The target was a DUF6922 domain-containing protein from Spirosomataceae, and the binder was a nanobody of 120 residues. Nothing was tested at the bench: the structures and all the effects on binding were a model's predictions.

The target's sequence was: MSSVRNKRPNISKKAFWDVDFEKIDFEKKSIFVIDKVFNYGSFDEQIEVIKFYGVERIKHDLVQISYFRKPVFAFVTSFFNLDKSSFKAYQRRQKSELWNY

The starting nanobody's was: QVQLVETGGGLVQAGGSLRLSCAASGNISSINVMGWFRQAPGKQRELVAAITRGGETNYADSVKGRFTISRDNTKGSVYLQMNSLKPEDTAVYYCAAISFDRFLELYEYWGRGTQVTVSS

Structure prediction before any mutation:
């Protein structure tokens, strides 16, 4: 038996309203988990997710997420000192804003 | 290393105001975010407010519109203006700082805490 197979971040199910929280594969579904927790979780839960995946993995996964709420995006880019233009969410927003003119 | 010292706690009646201060010293240029957490007896510690080096803020829903976090980049200080205080705000308030080193290790630094008591 391996302790790795039973390890989960210390977070609530509140951000995961649309799935069975107990069946989430936290090892394989990191981008999904990070998306839910950063967009809808508490700051404490975001820190727990950072501790669980590590800063390097978090920074890599954050830029792959297709949507962030505006205040979340501002905080995340500032917190991690990341270039906004590297984010899929930023590129999508730019296209949407141009289309809606 | 970073040291954090809180001041400004105390006893106040409901509806009143307090201003907490946190002075950071040491290698403060490495800090990515500073903020305030609180812990009431028998409860888990929770975020109150955080502010990044770039000035972006994050507030707990329970304090939005009543509390304001700010920082003085010149002094390396962070402040929490607490207005319209409620008995539910009674807790020990901790200043905290989070940094990443160049090896992407996350470090948390904590002050010793200051008591805020809001009487009804």
């Amino acid at each position: 038996m391996s302790s790795v197979r039973n390890k989960r971040p210390n977070i609530s199910k509140k951000a995961f309203w649309d799935v069975d929280f107990e069946k989430i594969d936290f090892e394989k579904k990191s981008i999904f988990v990070i998306d839910k927790v950063f967009n809808y979780g508490s700051f404490d839960e975001q820190i727990e997710v950072i501790k669980f995946y590590g800063v390097e993995r978090i920074k890599h996964d954050l830029v792959q997420i297709s949507y962030f709420r505006k205040p979340v995006f501002a905080f995340v880019t500032s917190f991690f000192n990341l270039d906004k233009s590297s984010f899929k969410a930023y590129q999508r927003r730019q296209k949407s804003e141009l289309w809606n003119y | 290393q970073v040291q954090l010292v809180e001041t400004g706690g105390g006893l106040v009646q409901a509806g009143g105001s307090l201003r907490l201060s946190c002075a950071a010293s040491g290698n403060i240029s490495s800090i990515n975010v500073m903020g305030w957490f609180r812990q009431a007896p028998g409860k888990q510690r929770e975020l109150v407010a955080a502010i990044t080096r770039g000035g972006e803020t994050n507030y707990a829903d329970s304090v939005k519109g009543r509390f304001t976090i700010s920082r003085d980049n010149t002094k390396g200080s962070v402040y929490l203006q607490m207005n319209s205080l409620k008995p539910e705000d009674t807790a020990v308030y901790y200043c905290a700082a989070i940094s990443f080193d160049r090896f992407l290790e996350l470090y948390e630094y904590w002050g010793r805490g200051t008591q805020v008591t809001v009487s009804s």

The site was a largely helical surface, where the target's Phe43, Phe75 and Phe79 lay alongside Ile47, Ile50 and Val55. Counting sequentially along each chain, without antibody numbering, the nanobody covered it with Asn32 and Val33 from CDR1, Thr52, Glu56 and Asn58 from CDR2, and Ile98, Phe100, Leu104 and Leu106 from CDR3. Its framework residues Phe37 and Leu47 rested on the target's Phe43, and its Glu108 formed a salt bridge with the target's Lys51. A script chose edits to the nanobody, and each mutant was built on the running best and compared with it.

We begin in CDR2 with Thr52→Tyr + Glu56→Tyr, which was predicted to bind much more weakly. Thr52 had nestled against the target's Phe75, Ser78 and Phe79, hydrogen-bonding to Ser78, while the binder's Glu56 lay along the target's Ala74, Phe75 and Ser78. The mutant could not be placed reliably. Two large rings may have crowded this helix, though neither could be blamed individually.

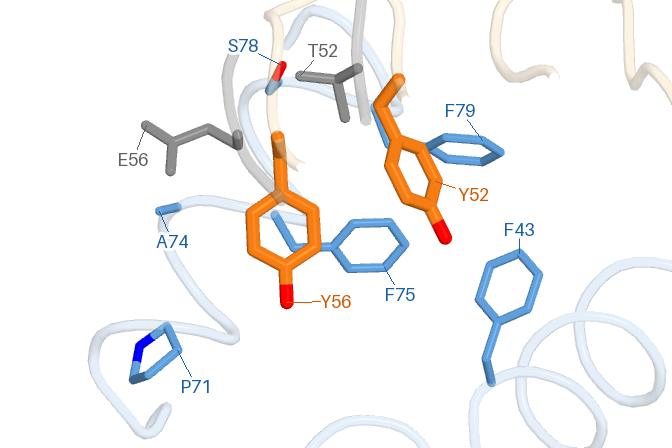
Thr52→Tyr + Glu56→Tyr near the target's Ala74, Phe75, Ser78 and Phe79, with old side chains in gray, new ones in orange and target residues in blue. In every panel, a dashed line is a polar contact in that particular model; the text follows the consensus of the predictions, so the two can differ.

Ala50→Ser, also in CDR2, was computed to be highly unfavorable. The alanine had only grazed the target's Phe75, and no trustworthy complex emerged with serine. A hydroxyl may have been ill suited to this nonpolar spot, but so light a contact hardly explained the size of the loss.

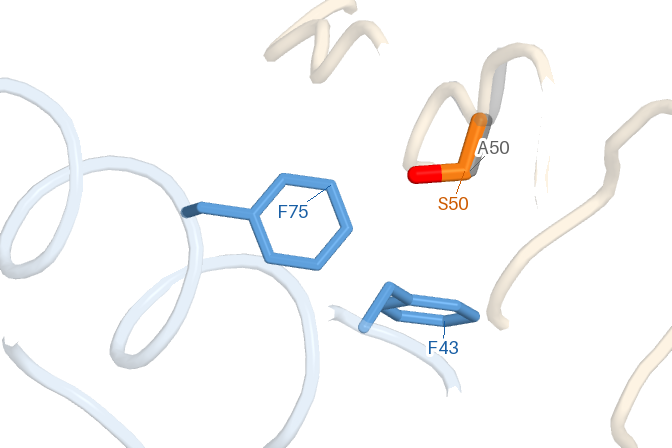
Ala50→Ser, overlaid on the earlier pose, beside the target's Phe43 and Phe75.

With Val33→Phe + Ala50→Val, the modelled interaction got weaker. Val33, in CDR1, had leaned on the target's Phe79, and Ala50 had sat at the edge of Phe75. Both edits added hydrophobic bulk, and the binding position became uncertain, perhaps because the target's rings left little spare room.

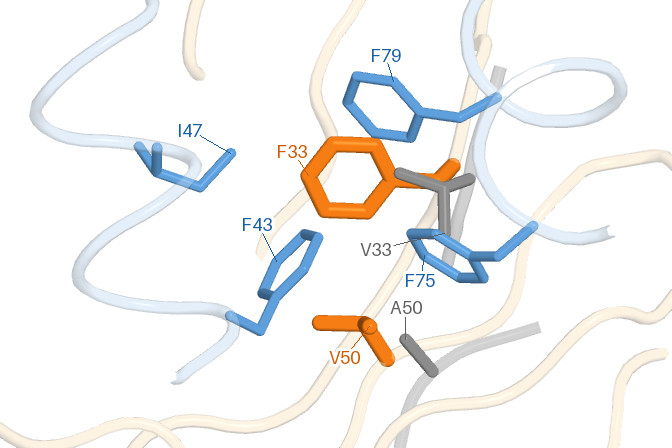
Val33→Phe + Ala50→Val with the target's Phe43, Ile47, Phe75 and Phe79.

Val33→Ile was predicted to destabilize the complex. Isoleucine keeps valine's branching and adds just one carbon, yet the contact with the target's Phe79 gave way to an unreliable model. That suggested valine already filled the available space.

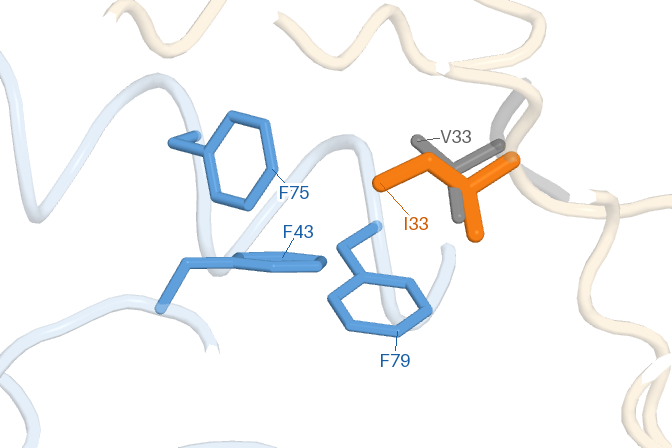
Val33→Ile next to the target's Phe43, Phe75 and Phe79.

Back in CDR2, Thr52→Met was predicted to be very damaging. Methionine is longer and more flexible, and lacks the hydroxyl that threonine offered the target's Ser78. There was no dependable arrangement to inspect, so the lost hydrogen bond and a poorer fit against Phe75 and Phe79 were both plausible causes.

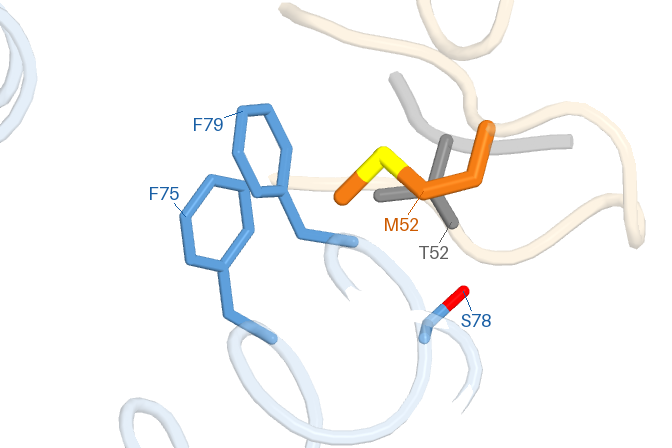
Thr52→Met facing the target's Phe75, Ser78 and Phe79.

The mutant Val33→Leu + Thr52→Met was predicted to bind more weakly. It enlarged two side chains that had shared the target's Phe79, and it too lacked a convincing placement. The setback was smaller than with methionine alone, for reasons the contacts did not reveal.

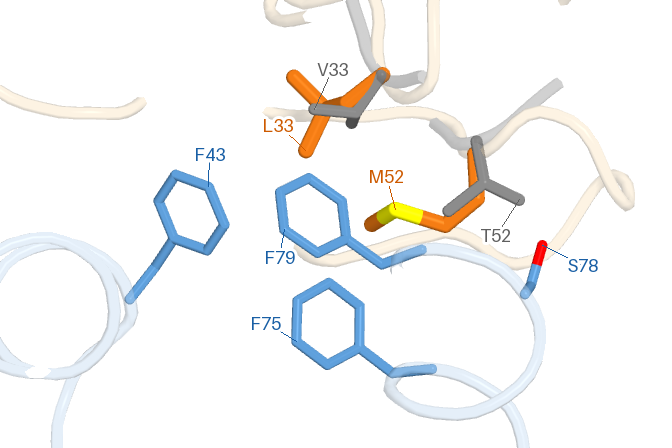
Val33→Leu + Thr52→Met among the target's Phe43, Phe75, Ser78 and Phe79.

Asn58→Ser was predicted to be tolerated, with essentially no change. This CDR2 residue touched the target's Phe75 as either asparagine or serine, so the amide apparently supplied nothing that a smaller polar group could not. The starting nanobody remained the running best.

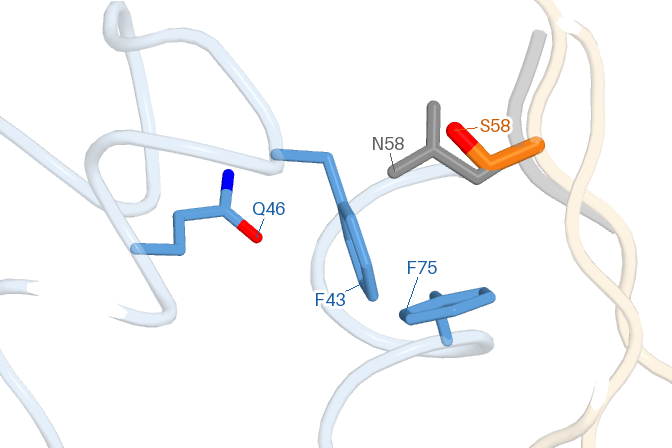
Asn58→Ser with the target's Phe43, Gln46 and Phe75.

For Thr52→Ile + Phe100→Met, the modelled interaction got far weaker. Isoleucine removed the hydroxyl that had bonded to the target's Ser78, and methionine replaced a CDR3 ring that had pressed against the target's Val55, Phe79 and Phe80. The model could not settle on a complex, and either loss might have been responsible.

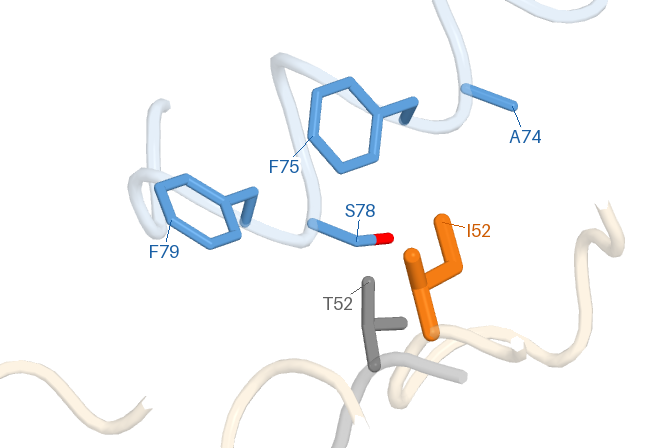
Thr52→Ile beside the target's Ala74, Phe75, Ser78 and Phe79.

Asn58→Arg + Glu105→Tyr was predicted to bind more tightly. Where asparagine had met only the target's Phe75, arginine also lay against Phe43 and hydrogen-bonded to Gln46. Its long chain can rest on aromatic rings while its tip reaches a polar partner. Position 105, in CDR3, made no lasting target contact before or after, so arginine looked the likelier contributor, although this mutant could not separate them. Both edits went into the running best.

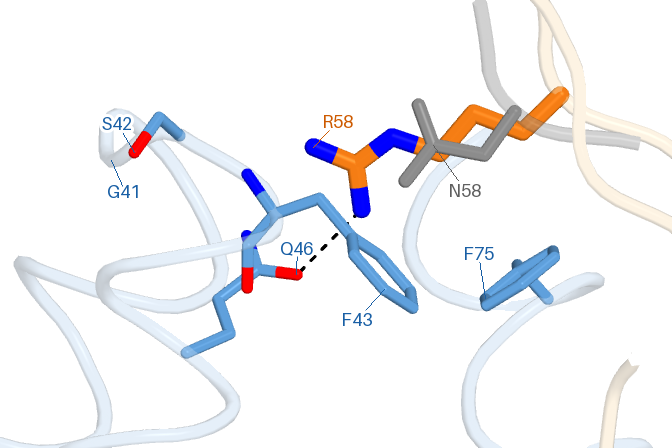
Asn58→Arg near the target's Phe43, Gln46 and Phe75.

Arg58→Pro + Glu108→Ser was predicted to destabilize the complex severely. Proline could not reproduce arginine's reach to the target's Phe43 and Gln46, and might have distorted the backbone. Serine removed the CDR3 charge that had paired with the target's Lys51. With both changed and the binding position in doubt, the cost could not be apportioned.

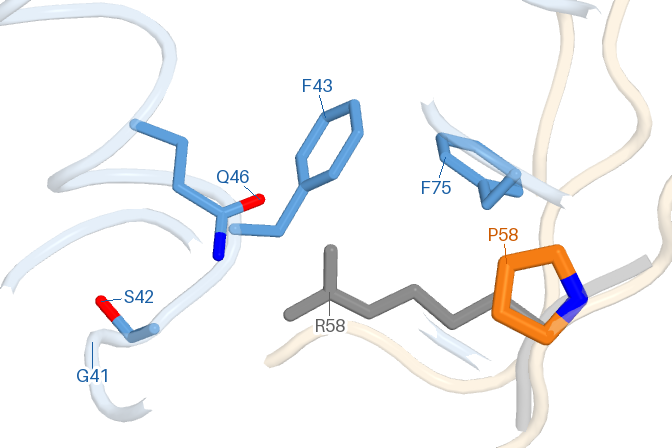
Arg58→Pro, overlaid on the earlier pose, with the target's Phe43, Gln46 and Phe75.

In CDR3, Phe100→Arg was computed to be strongly unfavorable. The phenylalanine had sat among the target's Val55, Phe79 and Phe80, and the mutant gave no credible complex. This patch was hydrophobic, and probably could not compensate for burying a charge in place of a ring.

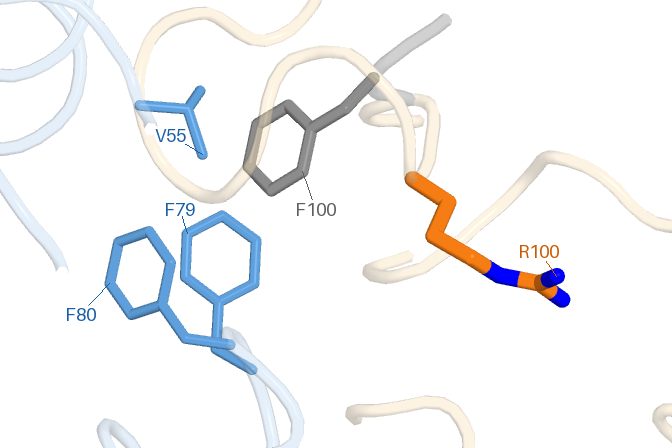
Phe100→Arg, overlaid on the earlier pose, among the target's Val55, Phe79 and Phe80.

Further along that loop, Leu106→Val was predicted to bind far more weakly. In the running best, leucine fitted against the target's Ile47 and Ile50, whereas the shorter valine merely brushed Ile50 and Val55. The binder's Glu108 drew closer against the target's Lys51, but with the loop as it then stood, that apparently did not make up for the lost hydrophobic contact.

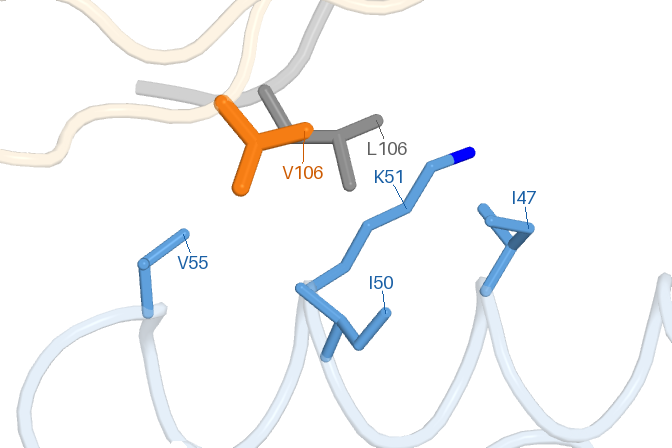
Leu106→Val with the target's Ile47, Ile50, Lys51 and Val55.

Thr57→Phe left the modelled interaction about the same. This CDR2 position only skimmed the target's Phe75 with either side chain, so the ring seemed to find nothing new to cover. The edit was not kept.

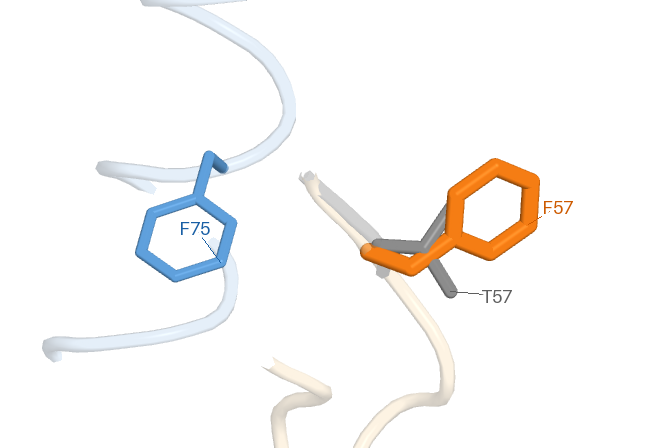
Thr57→Phe and the target's Phe75.

Asn32→Trp + Leu106→Thr was predicted to be highly damaging. Asn32, in CDR1, was by then only lightly touching the target's Phe79, while Leu106 lay on Ile47 and Ile50. The mutant put a bulky ring at the first position and a small polar group at the second. It could not be positioned with confidence, and either edit could have been the cause.

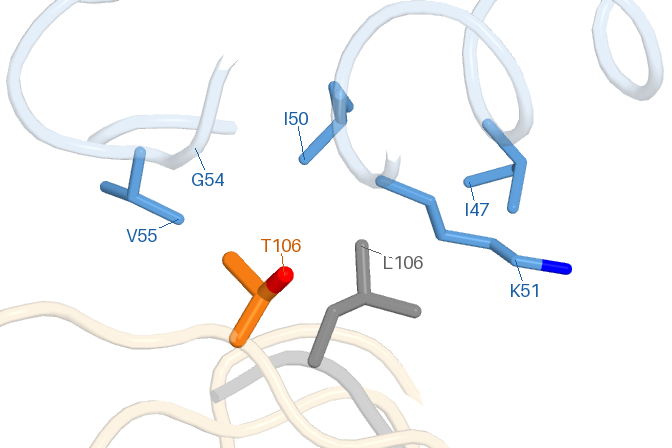
Leu106→Thr near the target's Ile47, Ile50, Lys51 and Val55.

With Leu106→Asn, the modelled interaction got much weaker. Asparagine is close to leucine in size, but it would have presented an amide to the target's Ile47 and Ile50, whose side chains offer no hydrogen bonds. That mismatch was a reasonable guess, since no reliable structure was obtained.

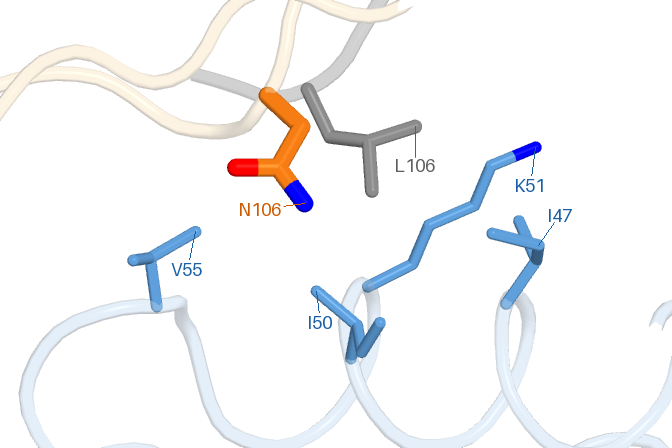
Leu106→Asn facing the target's Ile47, Ile50, Lys51 and Val55.

Phe103→Gly, also in CDR3, was computed to be favorable. The phenylalanine had no persistent contact with the target, and glycine came just within reach of the target's Val55 and Glu56. Meanwhile the binder's Leu104 loosened its hold on those same residues. The contacts did not explain the gain, though glycine may have let the loop bend more comfortably. This mutant became the running best.

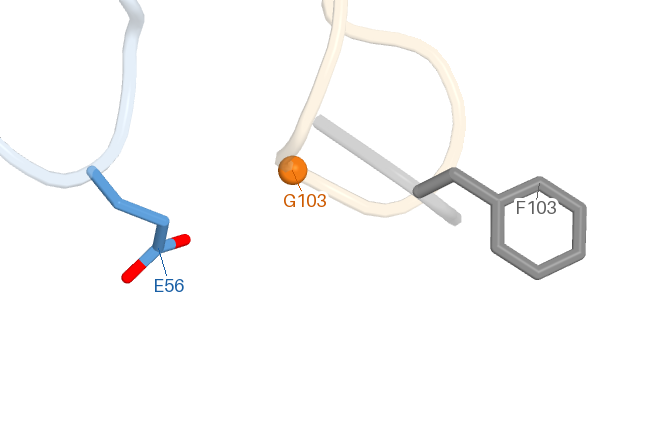
Phe103→Gly near the target's Glu56, with the two binder models superimposed.

Returning to CDR2, Gly54→Glu + Arg58→Lys was predicted to destabilize the complex greatly. The binder's Gly54 had grazed the target's Ser78, and glutamate added only a glancing contact with Asn81. Lysine kept the positive charge and the contact with the target's Phe75, but lost Phe43 and the hydrogen bond to Gln46. The whole nanobody also shifted. Charge alone seemed not to replace arginine, although the glutamate may have shared the blame.

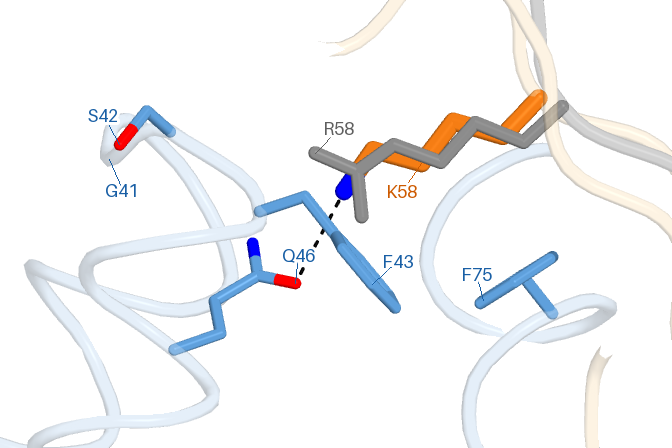
Arg58→Lys with the target's Phe43, Gln46 and Phe75.

Arg58→Ser was predicted to bind much more weakly. Serine still touched the target's Phe75 but reached neither Phe43 nor Gln46, and the binder's Asn32 lost a hydrogen bond to the backbone of the target's Phe79. Serine had earlier matched asparagine here, so this single edit supported the idea that arginine had driven the gain it shared with Tyr105.

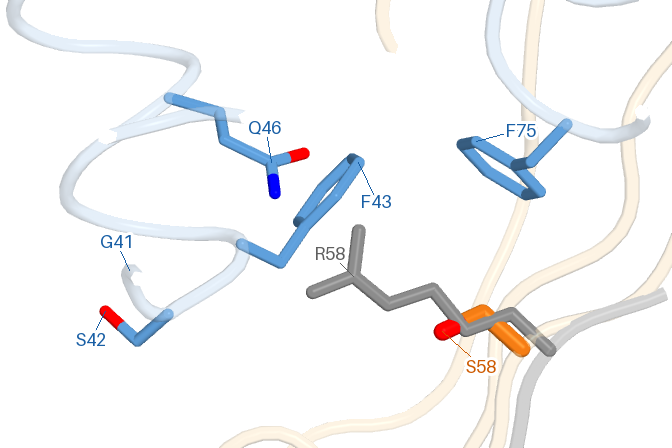
Arg58→Ser beside the target's Phe43, Gln46 and Phe75.

In CDR3, Leu104→Asn + Leu106→Ala was predicted to be advantageous. Leu104 had been barely in contact with the target's Val55 and Glu56. Asparagine settled against the target's Gly54 and Glu56 and hydrogen-bonded to the backbone of Val55 and Glu56, while its own backbone also bonded to that of Val55. Exposed backbone groups near the start of a helix suit a short amide well.

There were apparent costs. Ala106 gave up leucine's grip on the target's Ile47 and Ile50, only brushing Ile50, Lys51 and Val55. The binder's Ile98 left the target's Phe43, and its Glu108 approached the similarly charged target Glu48. The new hydrogen bonds perhaps outweighed all this, or the small alanine let the loop move in. Neither edit was tried alone, and both were kept.

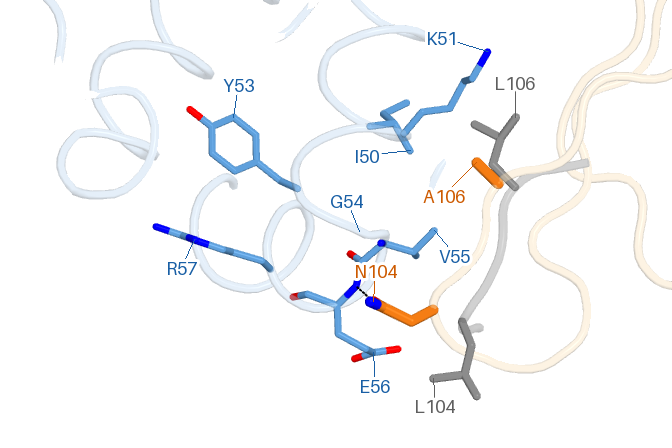
Leu104→Asn + Leu106→Ala along the target's Ile50, Lys51, Gly54, Val55 and Glu56.

That mutant was the overall best, carrying Asn58→Arg + Phe103→Gly + Leu104→Asn + Glu105→Tyr + Leu106→Ala. It was predicted to bind far more tightly than the starting nanobody, with moderate confidence in the modelled interface.

Its sequence was: QVQLVETGGGLVQAGGSLRLSCAASGNISSINVMGWFRQAPGKQRELVAAITRGGETRYADSVKGRFTISRDNTKGSVYLQMNSLKPEDTAVYYCAAISFDRGNYAYEYWGRGTQVTVSS

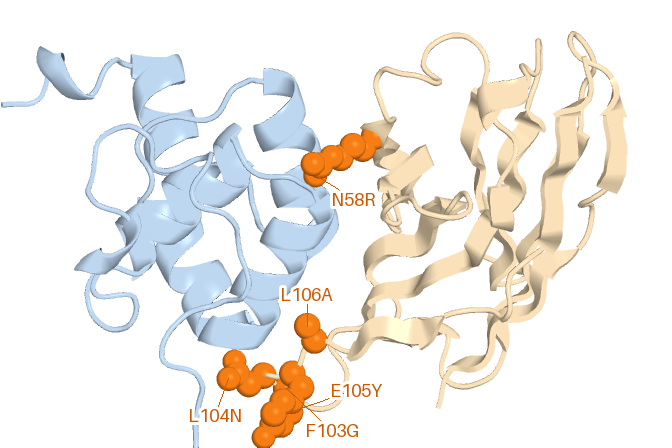
The final complex, with the target in pale blue, the binder in pale orange and side chains that differ from the start as orange spheres.

So what did this target want? The predictions favored closely fitted cover for its aromatic rings: the binder's Phe37 and Leu47 on Phe43, a small Ala50 on Phe75, Val33 and Ile98 on Phe79, and Phe100 among Val55, Phe79 and Phe80. Around those, they favored polar groups with definite partners. The binder's Thr52 bonded to the target's Ser78, Asn32 to the backbone of Phe79, and Arg58 to Gln46 while lying across Phe43 and Phe75. Salt bridges joined the binder's Glu108 to the target's Lys51 and its framework Arg45 to the target's Asp44. In CDR3, the preferred combination was a flexible Gly103, an Asn104 bonding to the target backbone at Val55 and Glu56, and a small Ala106.

The predictions argued against extra bulk at binder positions 33 and 52, serine at 50, a positive charge at 100, and giving up arginine at 58. They also disfavored valine or asparagine at 106 in the original loop, where leucine was relinquished without a net predicted loss only when alanine arrived together with Asn104.